The target is an SRPBCC family protein from Levilactobacillus.

Target sequence: MTQTPLFQNTLTTSLSPAQIRARLLDLTDLPRWNPAITQVTPTSTGSHLTRQQPALNHSEDVTVTTTATQVQYHSVGEHLAYTLTFTLMATPTGTHLTEELTLANSAALTYLLRLLAPLTQAAFARNLQLLVAPLPTEANAGAAHD

Starting minibinder: MSDDEKKELREILKILARIAARHFEELSKGGDGDDIEERLKPKINYLLNFDDDDFEKIIKLLVSVIKSLIALYEILESQ

Predicted structure:
């Protein structure tokens, strides 16, 4: 890693890596698990997001890249550019999920945001719990196949 | 620092002050008049309303507020 993350969160869940990946790749699912995001509009390269205020970005353009074990959101807005990296490692009973936030270069702003990092980290950790929460559609689909 | 850069820094500091104020309101919701809360109110009001260009002073005050909010958060998490 060439940049120091602002924070890292981890979580263990019974969802498979494929289930979590599917949720992360559906950007219209963002307001369900990230309540700071109020609107998502698909674009040709990703999505345009609107954030609840106050926030440094009023809106953002996000694109997504993936590897075998990672999903990355690359986001650019009025004042911040950042990457959220989700690492999905299979376990015998589900997934070990790691979330890291990395800022683009802005030395003065990065200093202030590092001071806020504990509060930001806590909010993102709560969002991860919502990300992996059971969905009624998945529960119904599983029951139907039994 | 150019006038455009000063305007941008002022805007960012005002947004950060509003973010800090929101965290303060959320953390104070069940509050019982903590000493930290009494000290934070006037600092937050100043940060929300400043109109000068002494950015070193504003940044120092914002740092102080952020550290106090983290301390309050840690106290509440320990309960």
């Amino acid at each position: 890693m060439t940049q120091t993350p602002l924070f890292q969160n981890t979580l263990t869940t019974s969802l498979s890596p494929a289930q979590i990946r599917a949720r992360l790749l559906d950007l219209t699912d963002l307001p369900r698990w990230n309540p700071a995001i109020t609107q998502v509009t698909p674009t040709s390269t990703g999505s345009h997001l609107t954030r609840q205020q106050p926030a440094l970005n009023h809106s953002e353009d996000v694109t997504v890249t993936t590897t075998a074990t990672q999903v990355q959101y690359h986001s650019v807005g009025e004042h911040l550019a950042y990457t959220l990296t989700f690492t999905l490692m299979a376990t015998p009973t589900g997934t070990h999920l790691t979330e890291e936030l990395t800022l683009a270069n802005s030395a003065a702003l990065t200093y202030l945001l590092r001071l806020l990092a504990p509060l930001t980290q806590a909010a993102f950790a709560r969002n991860l719990q919502l990300l992996v929460a059971p969905l009624p559609t998945e529960a119904n689909a599983g029951a139907a196949h039994d | 620092m150019s006038d455009d850069e000063k305007k941008e820094l002022r805007e960012i500091l005002k947004i950060l002050a509003r973010i800090a104020a929101r965290h303060f309101e959320e953390l104070s919701k069940g509050g019982d008049g903590d000493d930290i809360e009494e000290r934070l109110k006037p600092k937050i009001n100043y940060l929300l309303n400043f109109d000068d260009d002494d950015f070193e002073k504003i940044i120092k005050l914002l740092v102080s507020v952020i550290k106090s909010l983290i301390a309050l958060y840690e106290i509440l998490e320990s309960q």

All structures and binding outcomes here are computed predictions, with no measurements behind them.

## Trial 1: Glu11 and Ile15

The binder gets glutamine in place of Glu11, which rests on target His79, and valine in place of Ile15, which meets target Ala55 and Leu56. In predicted binding, this makes it inferior to the starting design, which remains the current lead. Both new residues keep the same partners, so the contacts don't explain the drop.

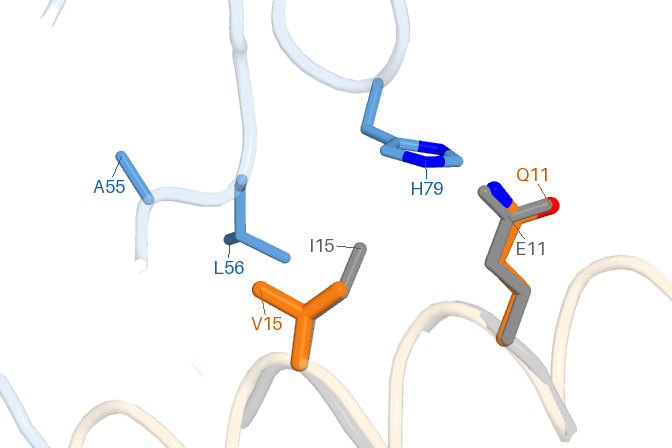
Glutamine in place of Glu11 and valine in place of Ile15, old side chains gray and new ones orange, with target Ala55, Leu56 and His79 in blue. Only one of the repeated predictions is pictured each time, with dashes for its possible hydrogen bonds; some don't hold up in repeat predictions, and the text doesn't count them.

## Trial 2: Glu8 and Tyr73

Tyrosine goes in place of Glu8, which grazes target His79, and glutamine in place of Tyr73, which lies against target Leu119 and Ala122. Between variant and current lead, neither is predicted to bind better, so the lead stays. Tyr8 hydrogen-bonds to target His79, while Gln73 only brushes target Arg126. Gain and loss may cancel.

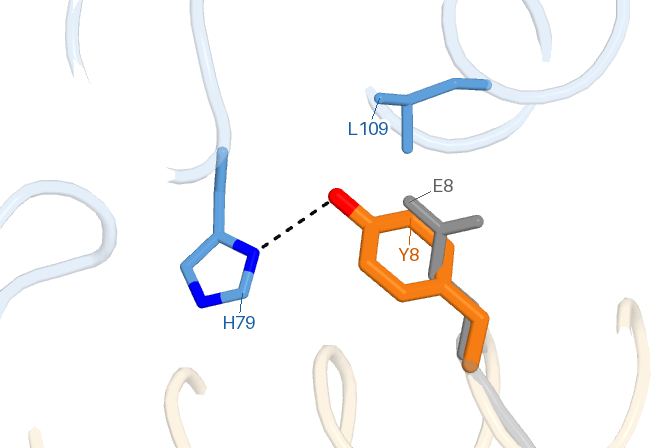
Tyrosine in place of Glu8 near target His79 and Leu109, with the old binder overlaid on the new pose.

## Trial 3: Ile59 and Tyr73

Helix 3 takes tryptophan in place of both Ile59, which hardly reaches target Leu112, and Tyr73, which sits on target Leu119 and Ala122. The pair seems to help predicted binding greatly and becomes the current lead. Trp59 covers target Ala108 and Leu112, and Trp73 covers target Pro118 and Leu119. The broad rings probably bury more hydrophobic surface, though neither can be credited alone.

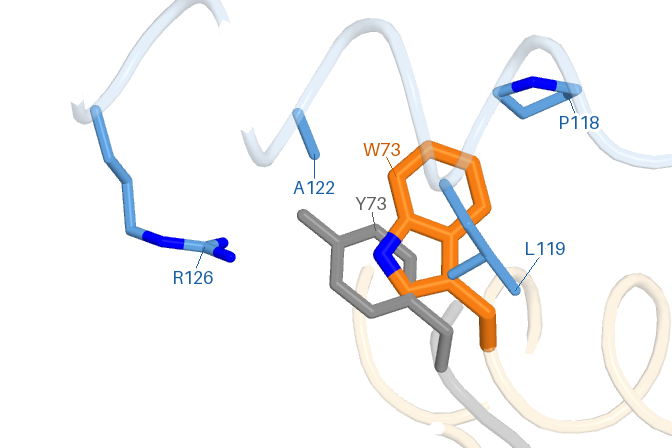
Tryptophan in place of Tyr73, with target Pro118, Leu119, Ala122 and Arg126.

## Trial 4: Leu9 and Ile70

Methionine goes in place of Leu9, which has no lasting target contact, and valine in place of Ile70, which touches target Pro118 and Leu119. The prediction suggests better binding, and both edits carry forward. Met9 makes no stable contact and Val70 keeps only Pro118, but Trp59 adds target Tyr111 and Trp73 adds target Ala122. Perhaps the smaller valine lets the helix settle closer.

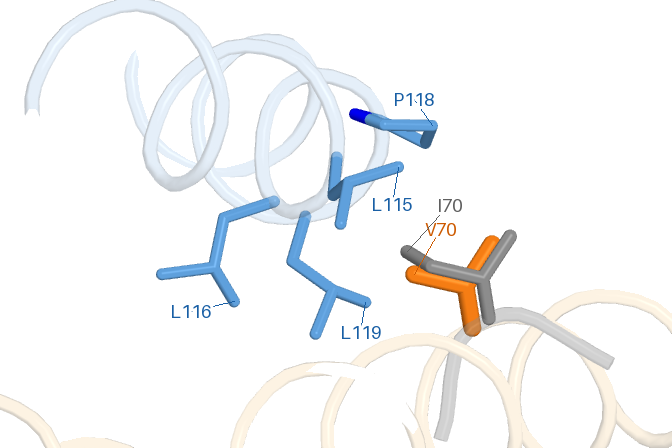
Valine in place of Ile70, with target Leu115, Leu116, Pro118 and Leu119.

## Trial 5: His23 and Leu62

This trial puts lysine in place of His23, which leans on target Leu119, and glutamate in place of Leu62, which skims target Leu112. The edits are expected to make the binder far inferior to the current lead and are dropped. No reliable bound arrangement emerges. A charge beside the target's leucines could be costly, but that is inference.

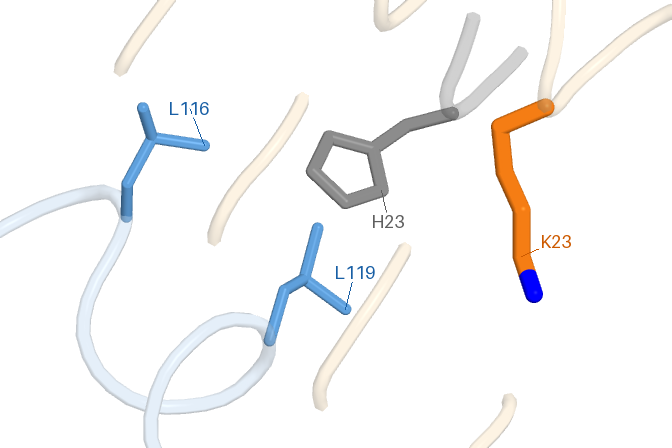
Lysine in place of His23, overlaid on the earlier pose near target Leu116 and Leu119.

## Trial 6: Leu16 and Lys67

The edits are methionine in place of Leu16, which contacts target Leu56 and Leu112, and phenylalanine in place of Lys67, which lies along target Leu115. Neither design is the better predicted binder, and the current lead stays. Both positions keep their partners and Met16 adds target Leu113, so extra contact need not pay.

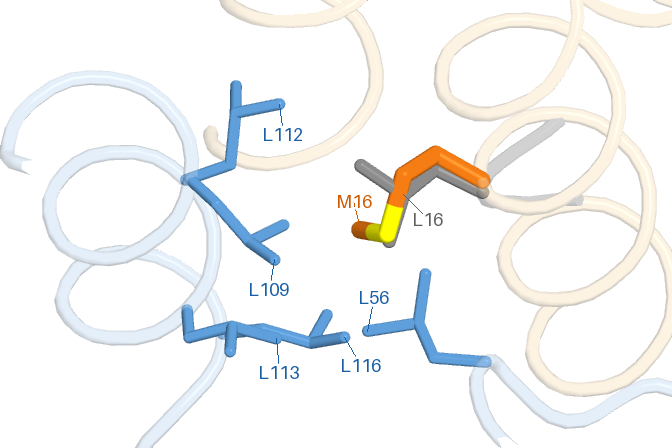
Methionine in place of Leu16, with target Leu56, Leu112 and Leu113.

## Trial 7: Ile19 and Val70

Methionine goes in place of Ile19, which sits on target Pro54 and Ala55, and alanine in place of Val70, which meets target Pro118. This seems to hurt predicted binding badly and is discarded. Met19 keeps its partners, but Ala70 and Trp73 lose target Pro118, and Lys67 loses target Leu115. Alanine may be too small to support this stretch.

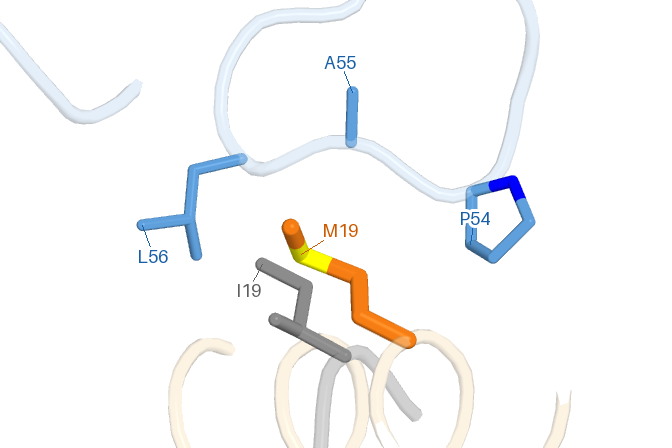
Methionine in place of Ile19, with target Pro54, Ala55 and Leu56.

## Trial 8: Glu8 and Ile19

The binder takes glutamine in place of Glu8, which brushes target Glu78 and His79, and valine in place of Ile19, over target Pro54 and Ala55. Modelling suggests essentially unchanged binding, so the current lead stands. Gln8 has no regular partner and Val19 keeps only Pro54, hinting that the lost contacts matter little.

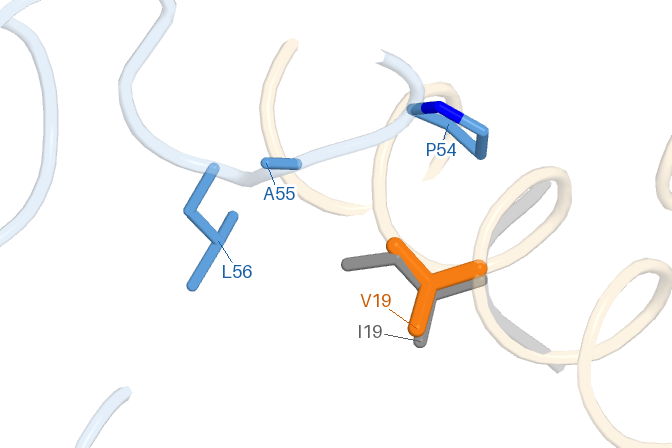
Valine in place of Ile19, with target Pro54, Ala55 and Leu56.

## Trial 9: Ile19 and His23

Here tryptophan goes in place of Ile19, on target Pro54 and Ala55, and lysine in place of His23, on target Leu119. Predicted binding is on par with the current lead, which is retained. Trp19 switches to target Leu116 and Lys23 keeps Leu119. Since lysine is tolerated here, Glu62 becomes the likelier culprit in trial 5.

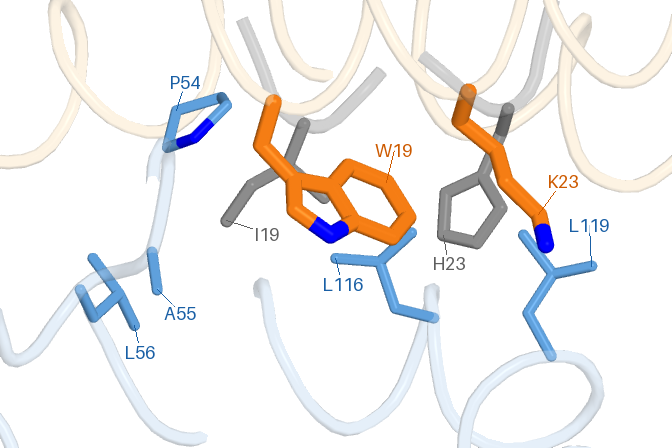
Tryptophan in place of Ile19 and lysine in place of His23, with target Pro54, Ala55, Leu116 and Leu119.

## Trial 10: Glu11 and Arg18

Aspartate goes in place of Glu11, against target His79, and tyrosine in place of Arg18, against target Pro54. Of the two designs, the better predicted binder is the current lead, by far. The variant cannot be placed with confidence, leaving no contacts to explain why.

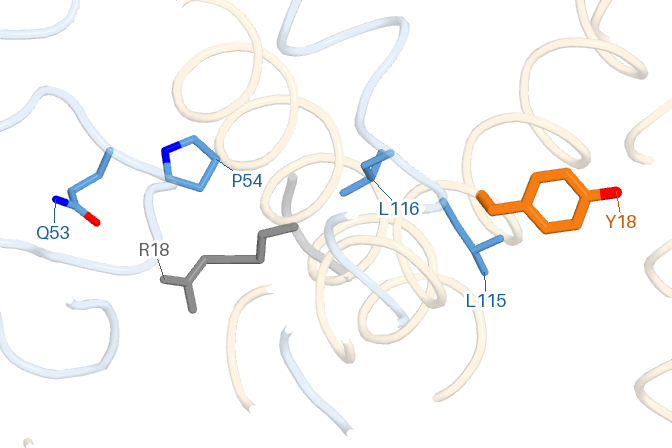
Tyrosine in place of Arg18, overlaid on the earlier pose near target Gln53 and Pro54.

## Trial 11: Glu8 and Ile12

This variant has phenylalanine in place of Glu8, which grazes target Glu78 and His79, and arginine in place of Ile12, which presses on that histidine. The pair seems to hurt modelled binding severely and is dropped. The binder shifts, neither new residue holds a contact, and Arg22 leaves target Pro54. A long, charged side chain may not fit where isoleucine sat.

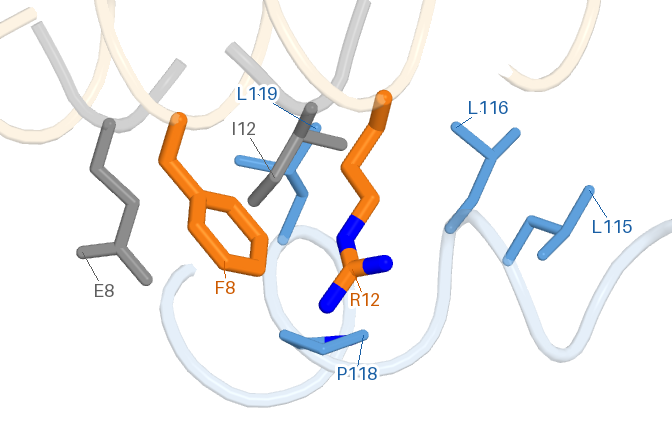
Arginine in place of Ile12 and phenylalanine in place of Glu8, with the old binder overlaid on the new pose and target Leu115, Leu116, Pro118 and Leu119 drawn.

## Trial 12: Arg18 and Trp59

Serine goes in place of Arg18, on target Pro54, and isoleucine in place of Trp59, which spans target Ala108, Tyr111 and Leu112. The calculation suggests poorer binding, so the current lead stays. Ser18 still meets Pro54, whereas Ile59 scarcely reaches Leu112. Losing the ring is the likelier cause.

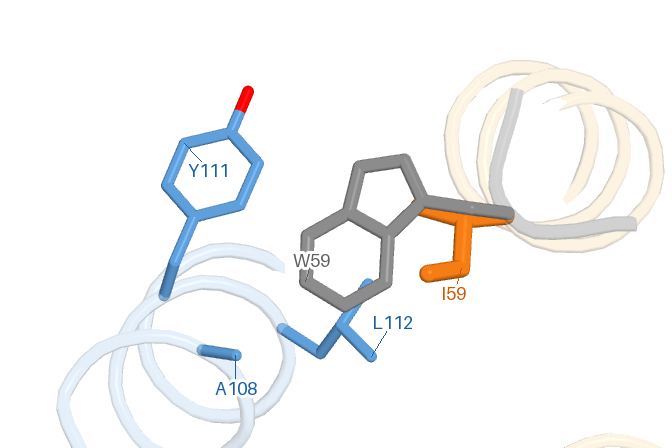
Isoleucine in place of Trp59, with target Ala108, Tyr111 and Leu112.

## Trial 13: Ile58 and Ile66

Leucine goes in place of both Ile58, which has no consistent target contact, and Ile66, which touches target Leu115 and Leu116. The edits are predicted to make a binder superior to the current lead, which it replaces. Leu58 stays uninvolved, Leu66 adds target Leu112, Leu62 settles on that same residue, and Leu69 meets target Leu119. Leucine's different branching may help the helices mesh.

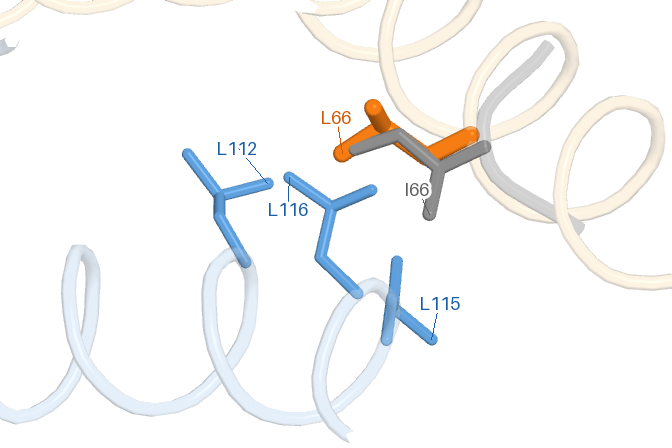
Leucine in place of Ile66, with target Leu112, Leu115 and Leu116.

## Trial 14: Trp59 and Glu74

The edits are leucine in place of Trp59, across target Ala108, Tyr111 and Leu112, and tryptophan in place of Glu74, which lacks a regular partner. The better predicted binder of the two is the current lead. Leu59 keeps only Leu112, and Trp74 just skims target Pro118. Again, a smaller residue at 59 appears to cover too little.

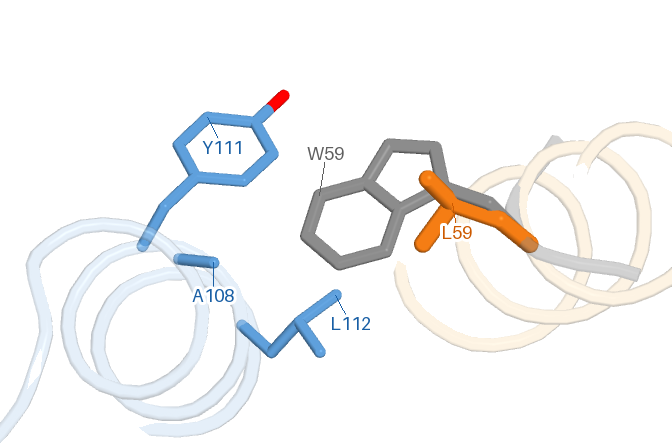
Leucine in place of Trp59, with target Ala108, Tyr111 and Leu112.

## Trial 15: Glu8 and Ile19

Arginine goes in place of Glu8, now without a stable contact, and glutamine in place of Ile19, on target Pro54 and Ala55. This seems not to matter for predicted binding, and neither edit is kept. Arg8 hydrogen-bonds to the backbone of target Glu78, and Gln19 keeps both partners. The new bond may merely replace one with water.

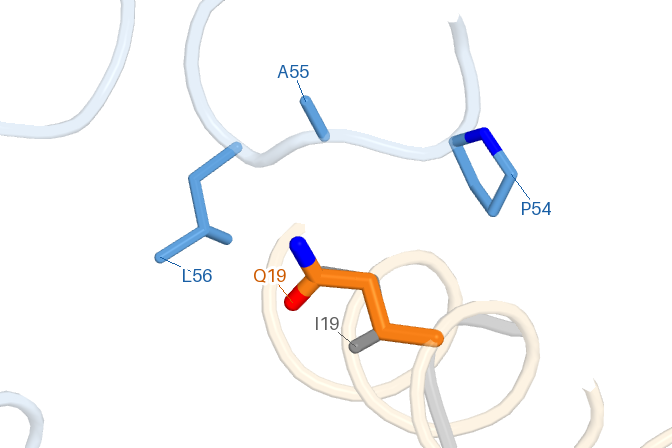
Glutamine in place of Ile19, with target Pro54, Ala55 and Leu56.

## Trial 16: Ile12 and Val63

The binder gets leucine in place of Ile12, against target His79, and phenylalanine in place of Val63, against target Leu115. Modelling suggests much poorer binding, and the current lead stands. No dependable complex emerges, so crowding by the phenylalanine ring is only a guess.

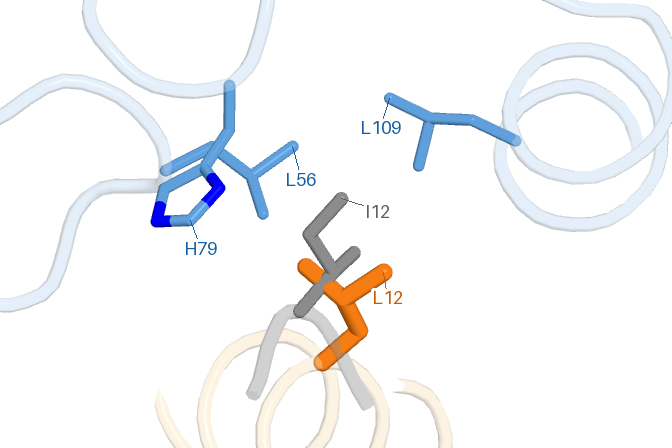
Leucine in place of Ile12, with target Leu56, His79 and Leu109.

## Trial 17: Ile12 and Leu66

Valine goes in place of Ile12, on target His79, and tryptophan in place of Leu66, nestled among target Leu112, Leu115 and Leu116. In predicted binding, the result is far inferior to the current lead. Val12 keeps His79, but Trp66 holds only Leu116, probably because it is too bulky to sit between the leucines.

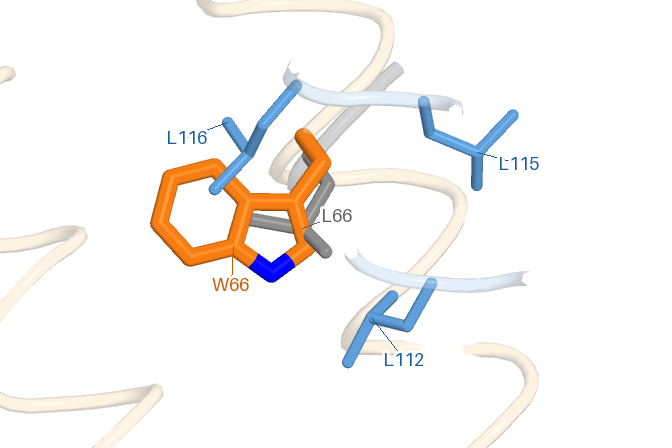
Tryptophan in place of Leu66, with target Leu112, Leu115 and Leu116.

## Trial 18: Ile19 and Leu62

This trial puts leucine in place of Ile19, on target Pro54 and Ala55, and tryptophan in place of Leu62, on target Leu112. Of the two, the current lead is expected to bind far better. Leu19 keeps Pro54, while Trp62 has no lasting contact. Given the earlier tolerance at 19, bulk at 62 is the stronger suspect.

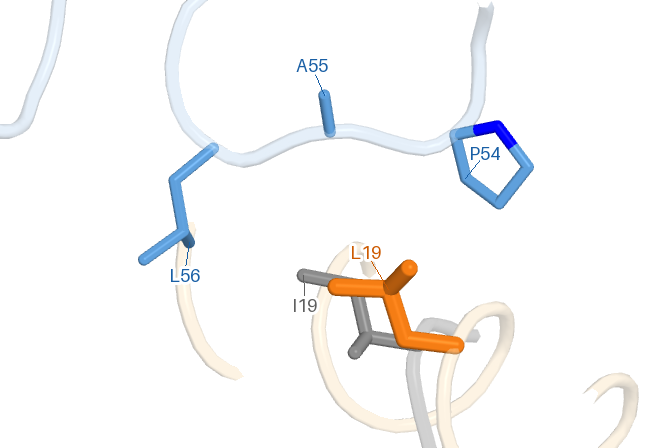
Leucine in place of Ile19, with target Pro54, Ala55 and Leu56.

## Trial 19: Glu11 and Leu62

Lysine goes in place of Glu11, on target His79, and phenylalanine in place of Leu62, on target Leu112. The pair seems to hurt predicted binding greatly and is dropped. Lys11 loses the histidine and Phe62 only grazes Leu112. Either the reversed charge or an ill-fitting ring could be responsible.

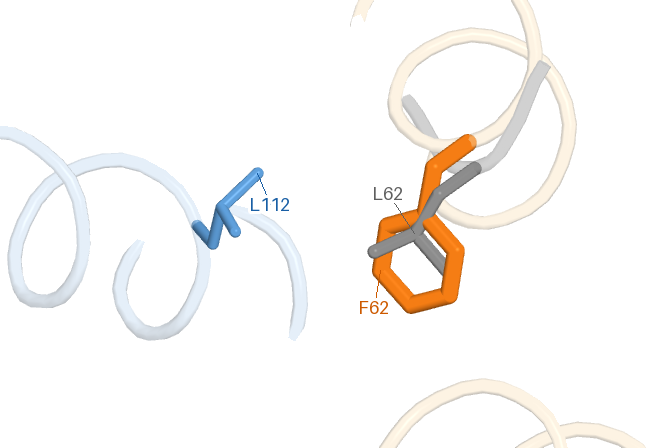
Phenylalanine in place of Leu62, with target Leu112.

## What this target wants

The best design comes from trial 13 and is predicted to bind far better than the start, with a confidently modelled interface. It carries Met9, Leu58, Trp59, Leu66, Val70 and Trp73.

Final sequence: MSDDEKKEMREILKILARIAARHFEELSKGGDGDDIEERLKPKINYLLNFDDDDFEKLWKLLVSVLKSLVALWEILESQ

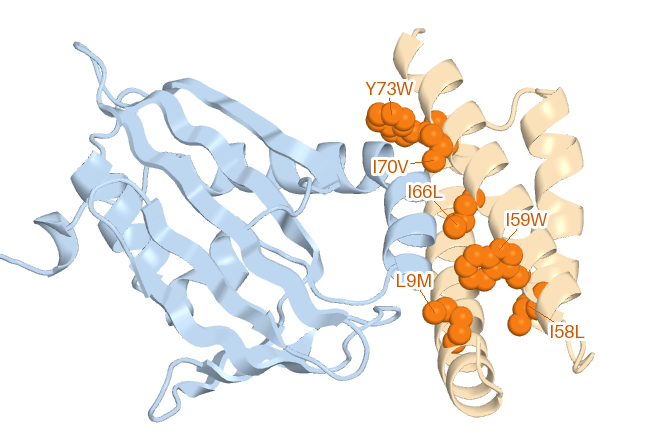
The final complex, target pale blue and binder pale orange, with side chains changed from the start as orange spheres.

The predictions favor a hydrophobic face on binder helix 3 with a large ring at each end: Trp59 over target Ala108, Tyr111 and Leu112, and Trp73 over target Pro118, Leu119 and Ala122. Between them, they favor aliphatic side chains of moderate size, namely Leu62, Val63, Leu66, Leu69 and Val70.

On helix 1, they favor keeping Glu11 and Ile12 against target His79, Ile15 and Leu16 against target Leu56, and Arg18 and Arg22 against target Pro54, with Arg22 also hydrogen-bonding to the backbone of target Gln53. Binder positions 8 and 19 appear more permissive.

Because the edits come in pairs, individual blame is tentative. Still, the predictions argue against shrinking Trp59, replacing Glu11 or Ile12, introducing glutamate at 62 or alanine at 70, and placing aromatic rings at 62, 63 or 66.